Designing a minibinder against Imm3

A methionine near the start of Imm3, an immunity protein from Bacteroides, offers a flexible, nonpolar side chain for a partner to close around. Here that partner is a helical minibinder of 91 residues. The structures and binding effects described are all model predictions, and experiments might show something different.

Target sequence: MYEEDYFMKLIQEFFQALDKAIHGKKSLDNPSDQENCVSDLYGSYFQADSAFFYGYDVMTILGFLRERCEEQDLPMMIEMISELFYQDALLKTDDALKNNLLEKALFFLSYLDEQSDTYSVERKDKIALIKRMLGRE

Starting binder: SLNLSPLTEEYLEQQEELVDEAAVVVADGSLSNEEVDRRMTRIELQFMYLVKLTFRDMVANGASQEELDEVYEMMVGMFREIRALRKARQQ

Here is the predicted structure of the unmutated complex.
Amino acid sequence: MYEEDYFMKLIQEFFQALDKAIHGKKSLDNPSDQENCVSDLYGSYFQADSAFFYGYDVMTILGFLRERCEEQDLPMMIEMISELFYQDALLKTDDALKNNLLEKALFFLSYLDEQSDTYSVERKDKIALIKRMLGRE
Amino acid sequence: SLNLSPLTEEYLEQQEELVDEAAVVVADGSLSNEEVDRRMTRIELQFMYLVKLTFRDMVANGASQEELDEVYEMMVGMFREIRALRKARQQ
């Protein structure tokens, strides 16, 4: 079975697409285009549009992801969506939406940190950064 | 030829270390099946975390599609070995 091949390719493609959405030529011409390119990634990689991910709570989102991937793949899907929430939040000028997305990124990174016996300095640093952005230290 | 950043090379080395660790875990007859399963799950999760870091670093450093594809094949090979070791222990 070639499931590992497809999932790792998905990870590669996601990070390429995220970089292009943030730094690509279309995004440099117009901040609204940058936001749209980033928000389009929810539908492209996570099977629901940005309205779903913006509007529903973290437990609903977690259940949605759980239903749409194998349990062994769920931690990486959560890694990917948490990065998308974080980068999308950095683009928002609306503080309420920005904080909504930062809260979601924080929840999912914390979920991964609680589930892993393996220490991750990068994840813990990101959690601390998001907490500072939200004024929680 | 590959021109990998030092950080990407470190991530790949850590992935190779996880393959070595997997081999030790599955060969350890003193471990219960439950403990082997727990350790192998942790190894697989850490491996996939390193895959994320590798691709993110390579993309951030402007890696070509050819470089990304070559590193992809290396990482798939290592993960397949980890999975094969796990399956062989379960027999």

That methionine is the target's Met8, which forms a nonpolar patch with Phe7, Ile11 and Phe15. Nearby, the target presents the acidic Glu79, Glu83 and Glu122. The binder's second helix spans both regions, while its third meets the target from Glu4 to Gln16. Every substitution below is in the binder, and each step is made on the running best and compared with it.

Step 1, Phe55→Arg/Leu68→Ala, gives a large predicted loss. Phe55 in the second helix lies against the target's Ile11 and Gln12, and Leu68 in the third against its Gln16. The variant cannot be placed reliably on the target. Putting a charge at one nonpolar contact and shortening the other plausibly weakens the packing, though their effects cannot be separated.

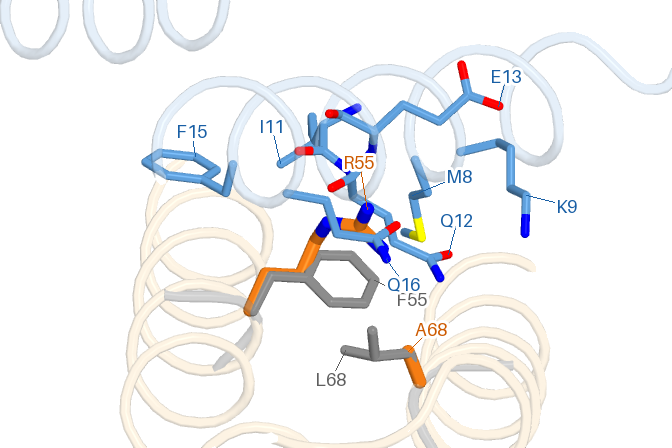
Phe55→Arg/Leu68→Ala laid onto the earlier pose, with old side chains gray, new ones orange, and target residues including Ile11, Gln12 and Gln16 blue. The close-ups each come from a single predicted structure, whose polar contacts are dashed; some don't hold up in repeat predictions, and the text doesn't count them.

Step 2, Leu45→Pro/Met48→Arg, leaves the prediction about level and is not kept. In the second helix, Pro45 gives up leucine's contact with the target's Pro75 and only grazes its Thr118. Arg48 still meets the target's Phe7 but trades Met8 for a salt bridge with Asp73. The new charge pair may offset the lost packing.

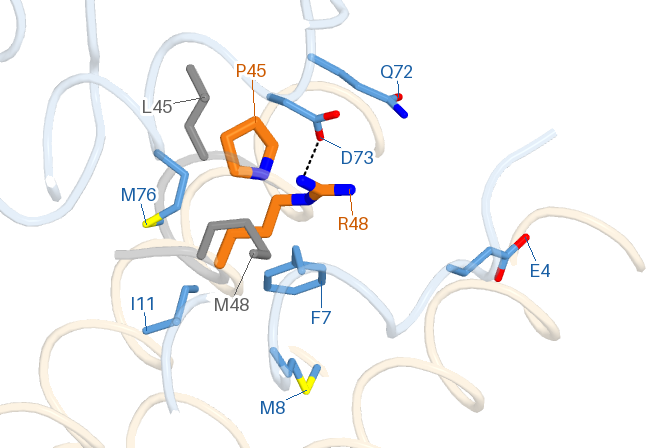
Leu45→Pro/Met48→Arg with target residues including Phe7, Met8 and Asp73.

Step 3, Arg56→Asp/Asp69→Asn, brings a large predicted loss. Arg56 in the second helix rests on the target's Phe15 and pairs with its Glu83 and Glu122, while Asp69 in the third pairs with its Lys9. No dependable complex emerges for the variant. Aspartate would face like charges and asparagine cannot form a salt bridge, so either substitution could hurt.

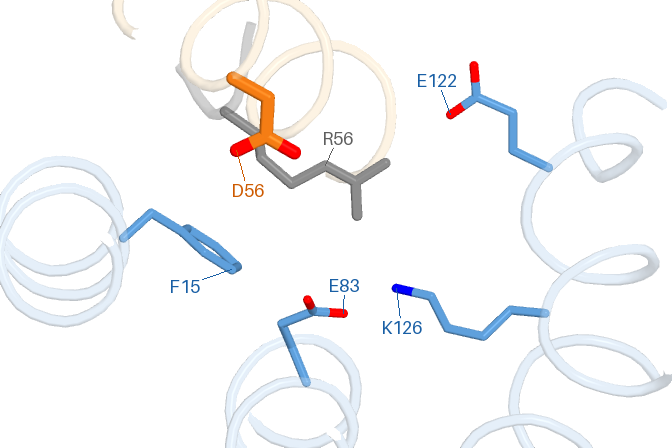
Arg56→Asp beside the target's Phe15, Glu83, Glu122 and Lys126.

In step 4, Arg38→Lys/Leu68→Arg, the predicted loss is again large. Arg38 in the second helix has no stable contact with the target, whereas Leu68 leans on the target's Gln16. That makes position 68 the likelier cause, but the variant's placement is too uncertain to confirm it.

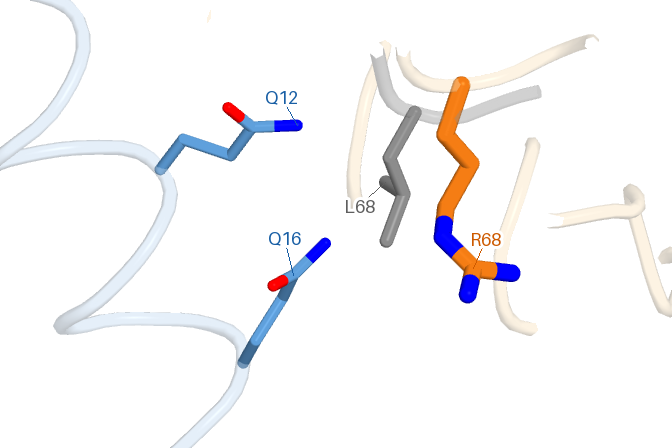
Leu68→Arg near the target's Gln12 and Gln16.

Step 5, Arg56→Lys/Val59→Thr, also produces a large predicted loss. Both original residues cover the target's Phe15, and Val59 reaches its Gln16 and Asp19 too. The variant has no trustworthy bound position. Lysine keeps the charge but lacks arginine's broad hydrogen-bonding head, and threonine keeps valine's shape but adds polarity. Either modest difference may matter here.

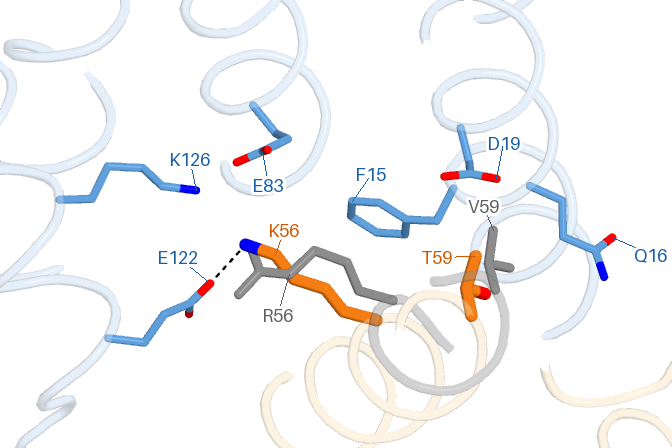
Arg56→Lys/Val59→Thr with target residues including Phe15, Asp19, Glu83 and Glu122.

Step 6 makes the single substitution Tyr49→Asn, at a large predicted loss. From the second helix, the tyrosine lies against the target's Glu79 and Ser120 and hydrogen bonds to Ser120 and Glu122. With asparagine, the binder finds no convincing fit. The shorter side chain probably supplies neither the ring's surface nor its reach.

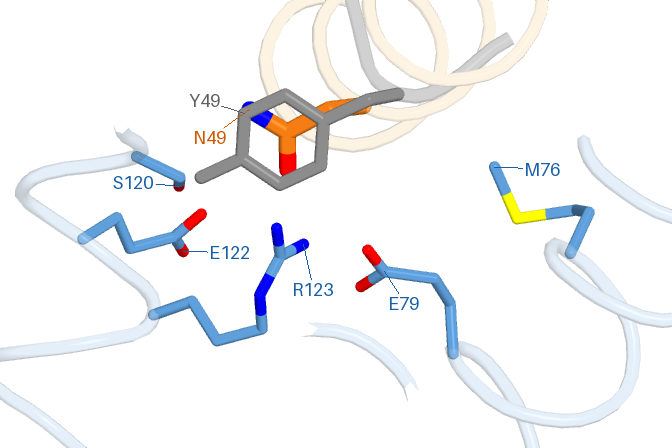
Tyr49→Asn with target residues including Glu79, Ser120 and Glu122.

Step 7, Gln46→Glu, yields a predicted loss, so the starting design remains the running best. Either side chain at this second-helix position touches the target's Thr118, and the contacts do not explain the difference.

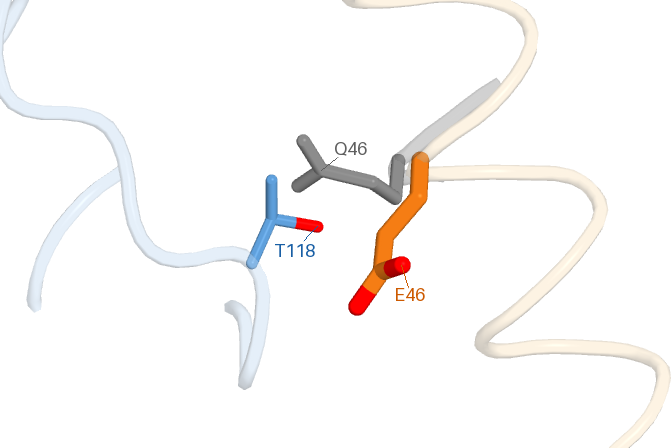
Gln46→Glu next to the target's Thr118.

Step 8, Tyr72→Arg, gives a large predicted gain and becomes the running best. In the third helix, tyrosine lies across the target's Asp5, Met8 and Lys9 and hydrogen bonds to the Asp5 backbone. Arginine keeps the packing on Met8 and Lys9, forms a salt bridge with Asp5 and hydrogen bonds to Gln12. Its nonpolar stem and charged tip seem to suit this mixed surface.

The neighbours adjust as well. The binder's Leu68 now meets the target's Gln12, and its Met75 meets Met8, while the salt bridges from binder Asp69 to target Lys9 and binder Arg80 to target Asp5 disappear. The gain belongs to one substitution, but may reflect this whole rearrangement.

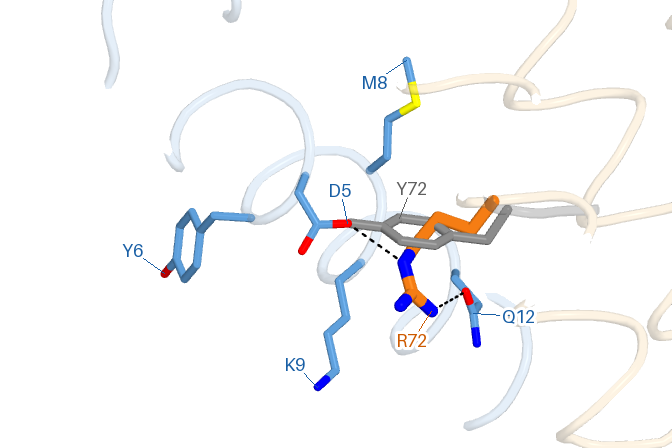
Tyr72→Arg with target residues including Asp5, Met8, Lys9 and Gln12.

Step 9, Asp69→Leu/Arg72→Tyr, results in a large predicted loss. In the running best, both replaced residues hydrogen bond to the target's Gln12, and without them no reliable arrangement is found. Restoring tyrosine undoes the previous step, but the starting design has a defined interface with that same tyrosine, so leucine at 69 probably adds harm of its own.

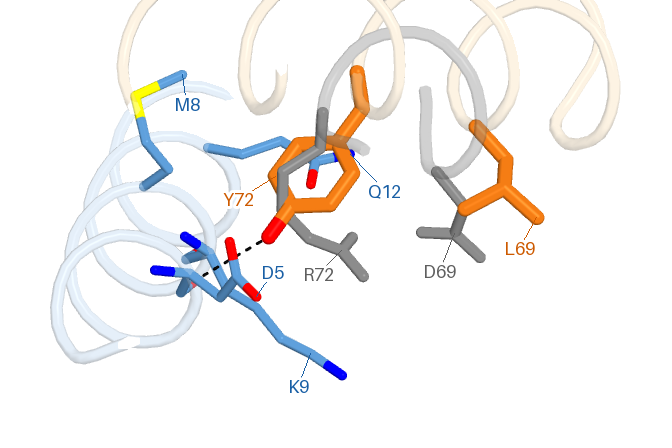
Asp69→Leu/Arg72→Tyr beside the target's Asp5, Met8, Lys9 and Gln12.

Step 10, Arg80→Val, makes no appreciable predicted difference and is set aside. Arg80 in the third helix touches the target's Met1 and Glu4 and hydrogen bonds to the Met1 backbone, whereas valine touches Tyr2 and Glu4. That hydrogen bond at the tip of the target chain appears dispensable.

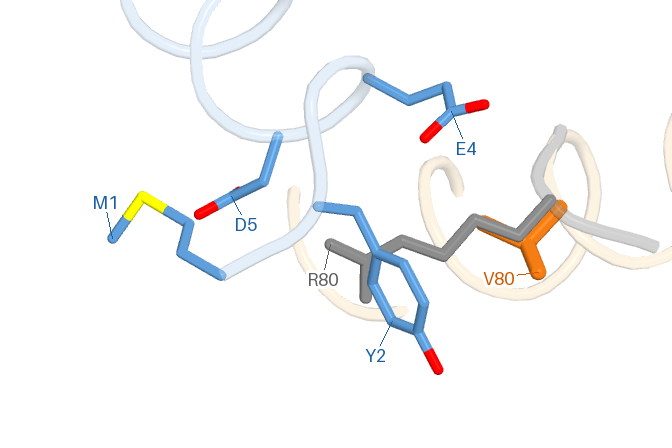
Arg80→Val near the target's Met1, Tyr2, Glu4 and Asp5.

With step 11, Arg42→Pro/Met75→Arg, comes a large predicted loss. Arg42 in the second helix contacts the target's Asp117, and Met75 in the third contacts its Met8. The variant's contacts cannot be read with confidence. Proline may disturb the helix, since it lacks a backbone amide hydrogen, or arginine may sit poorly against the nonpolar Met8.

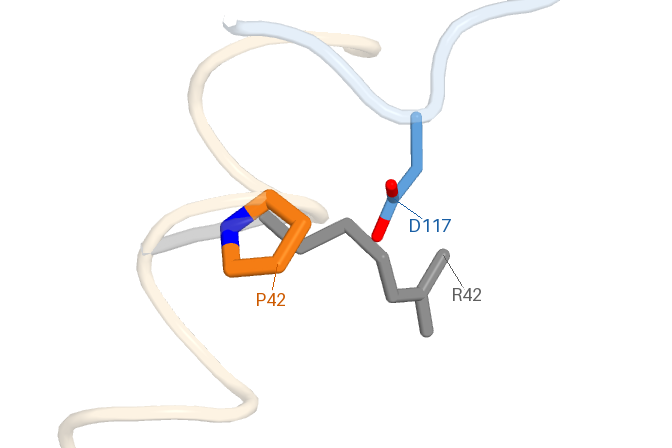
Arg42→Pro laid onto the earlier pose, beside the target's Asp117.

Step 12, Lys52→Leu/Phe79→Lys, produces a predicted gain, and both substitutions join Arg72 in the running best. Lys52 in the second helix lies against the target's Phe15, Met76 and Glu79, forming a salt bridge with the last. Leucine gives up the charge pair but keeps those neighbours and adds Ile11. In the third helix, binder Lys79 retains phenylalanine's contact with the target's Met8 and leaves its Glu4.

Elsewhere, binder Tyr11 gains a hydrogen bond to target Glu122, binder Gln46 moves its hydrogen bond from target Thr118 to the Tyr119 backbone, and binder Met48 reaches target Met76. Binder Val51 parts from target Ile11, and binder Arg56 loses its salt bridge to Glu122. Leucine may better suit the largely nonpolar surroundings of position 52, but neither substitution is tested alone.

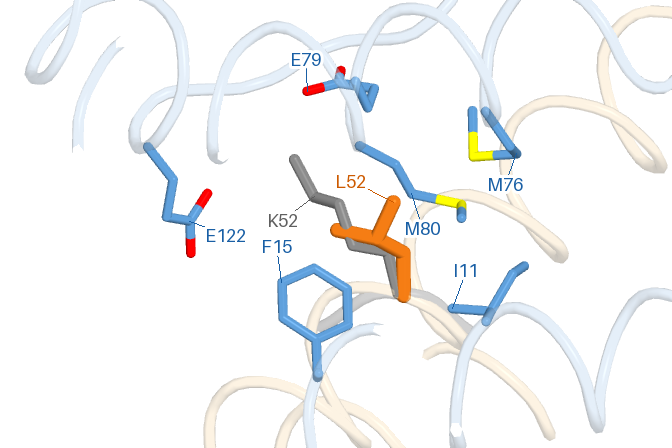
Lys52→Leu with target residues including Ile11, Phe15, Met76 and Glu79.

Step 13, Phe47→Leu/Leu68→Tyr, ends in a predicted loss. Phe47 in the second helix only brushes the target's Met8, and leucine there makes no lasting contact. Tyr68 keeps the target's Gln16 and adds Gln12. These small shifts do not clearly account for the loss, but they show that touching more of the target need not help.

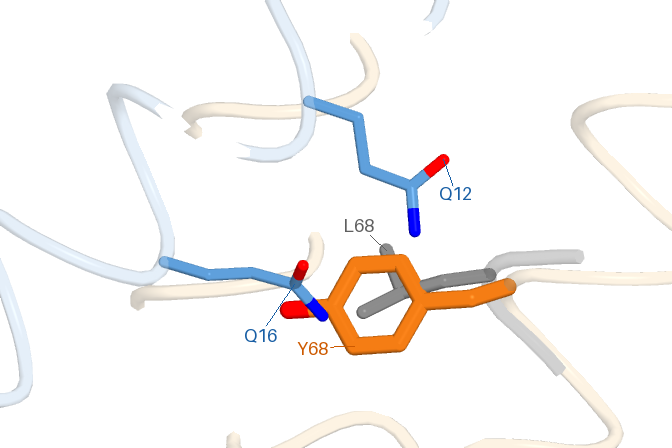
Leu68→Tyr against the target's Gln12 and Gln16.

Step 14, Gln46→Glu/Arg72→Leu, is a predicted tie, so the running best stands. Glu46 hydrogen bonds to the target's Thr118 in place of the Tyr119 backbone. Leu72 keeps the target's Met8 but leaves Lys9 and Gln12, and the binder's Arg42, Asp69 and Met75 also lose contacts. The tie is hard to explain from these changes, though it suggests that arginine's polar bonding at 72 is not essential in this setting.

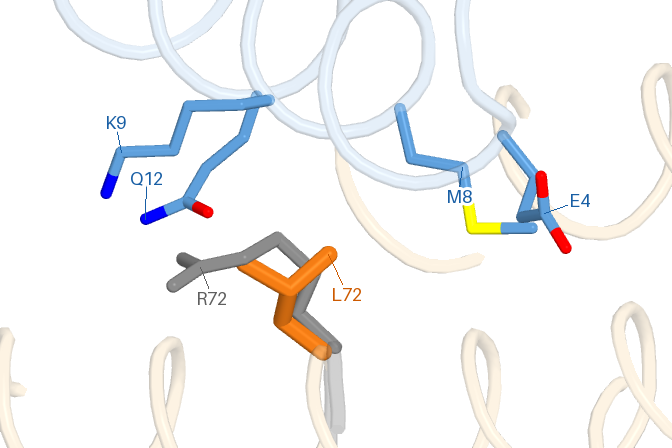
Arg72→Leu near the target's Glu4, Met8, Lys9 and Gln12.

After step 15, Leu68→Ile/Val76→Ile, the prediction is essentially unchanged, and neither is carried forward. Position 68 shifts from the target's Gln16 to Gln12, while position 76 keeps its Asp5 contact and exchanges Met8 for Glu4. Binder Asp69 loses its hydrogen bond to Gln12. These third-helix sites seem to accept similar aliphatic side chains.

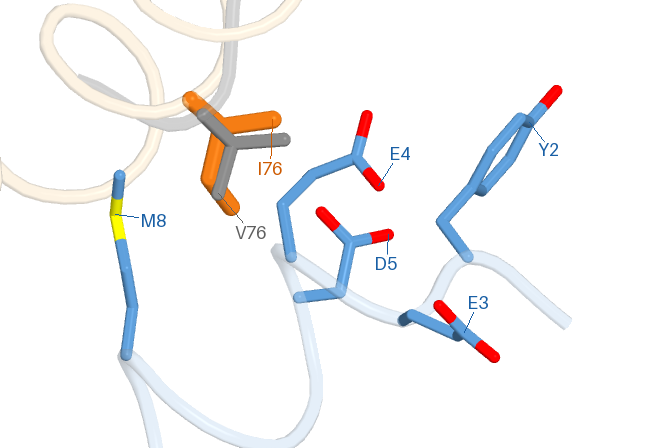
Val76→Ile with target residues including Glu4, Asp5 and Met8.

Step 16, Arg42→Ala/Gln46→Glu, brings neither a predicted gain nor a loss and is not kept. Alanine no longer reaches the target's Asp117, and Glu46 stays on Thr118 without the bond to Tyr119. Binder Tyr49 picks up the target's Arg123. The cost of Glu46 in step 7 thus appears to depend on the surrounding sequence.

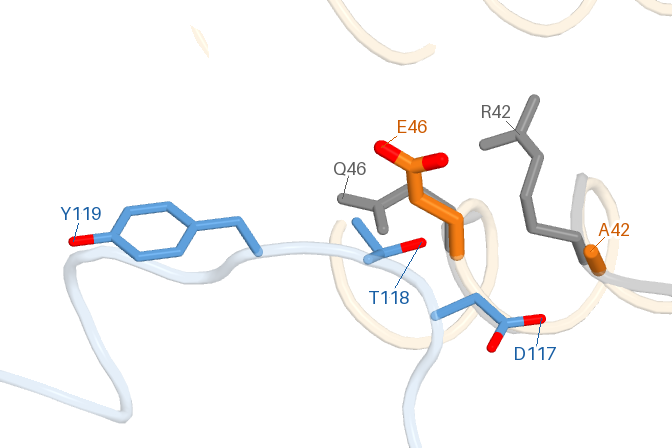
Arg42→Ala/Gln46→Glu beside the target's Asp117, Thr118 and Tyr119.

Step 17, Val51→Trp/Leu52→Lys, gives a large predicted loss. Val51 in the second helix touches the target's Met8, whereas tryptophan spreads over Met8, Ile11 and Gln12 and hydrogen bonds to the Met8 backbone. Lys52 regains the salt bridge with target Glu79 but leaves Ile11, Phe15 and Met76. Binder Phe55 reaches target Gln16, while the contacts that Tyr11, Gln46 and Met48 gained in step 12 vanish. Since lysine reaches Phe15 and Met76 in earlier designs, the bulky tryptophan may be displacing the helix, though the two effects are not separated.

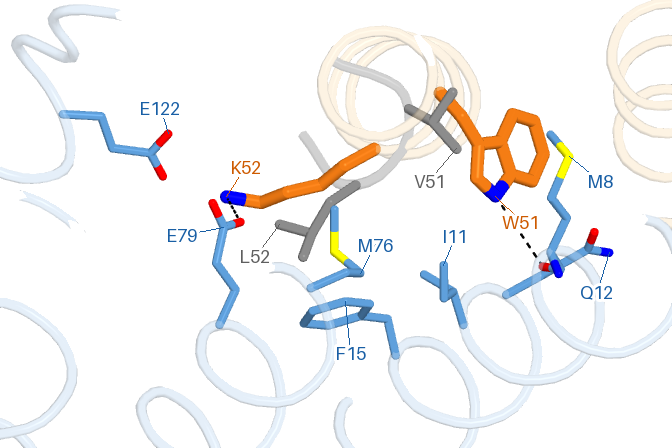
Val51→Trp/Leu52→Lys with target residues including Met8, Ile11, Phe15 and Glu79.

The best design overall comes from step 12 and carries Lys52→Leu/Tyr72→Arg/Phe79→Lys. It shows a large predicted gain over the start, and its interface is modelled with confidence.

Final binder: SLNLSPLTEEYLEQQEELVDEAAVVVADGSLSNEEVDRRMTRIELQFMYLVLLTFRDMVANGASQEELDEVREMMVGMKREIRALRKARQQ

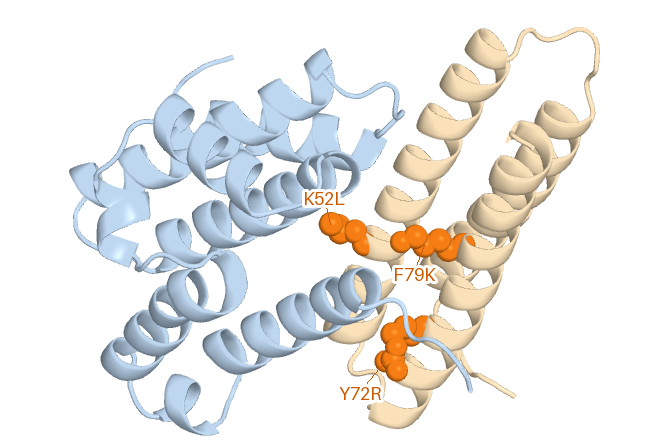
The final complex, with the target pale blue, the binder pale orange and the side chains that differ from the start as orange spheres.

The predictions favor a binder that covers the target's Met8, Ile11, Phe15 and Met76 with nonpolar side chains, here Met48, Val51, Leu52, Phe55 and Val59 from the second helix and Met75 and Val76 from the third. Leucine at 52 is favored in company with lysine at 79. The clearest single preferences are tyrosine over asparagine at 49, reaching the target's Ser120, and arginine over tyrosine at 72, along its Met8 and Gln12. Leucine at 72 also serves when paired with Glu46.

Binder positions 42 and 80 tolerate smaller side chains, and 45 and 48 tolerate a joint change. On the less certain evidence of paired substitutions, the predictions favor keeping Arg56, Val59, Asp69 and a medium-sized aliphatic residue at 68. They likewise favor avoiding a positive charge at 55, 68 or 75, an acid at 56, proline at 42, and tryptophan at 51 together with lysine at 52.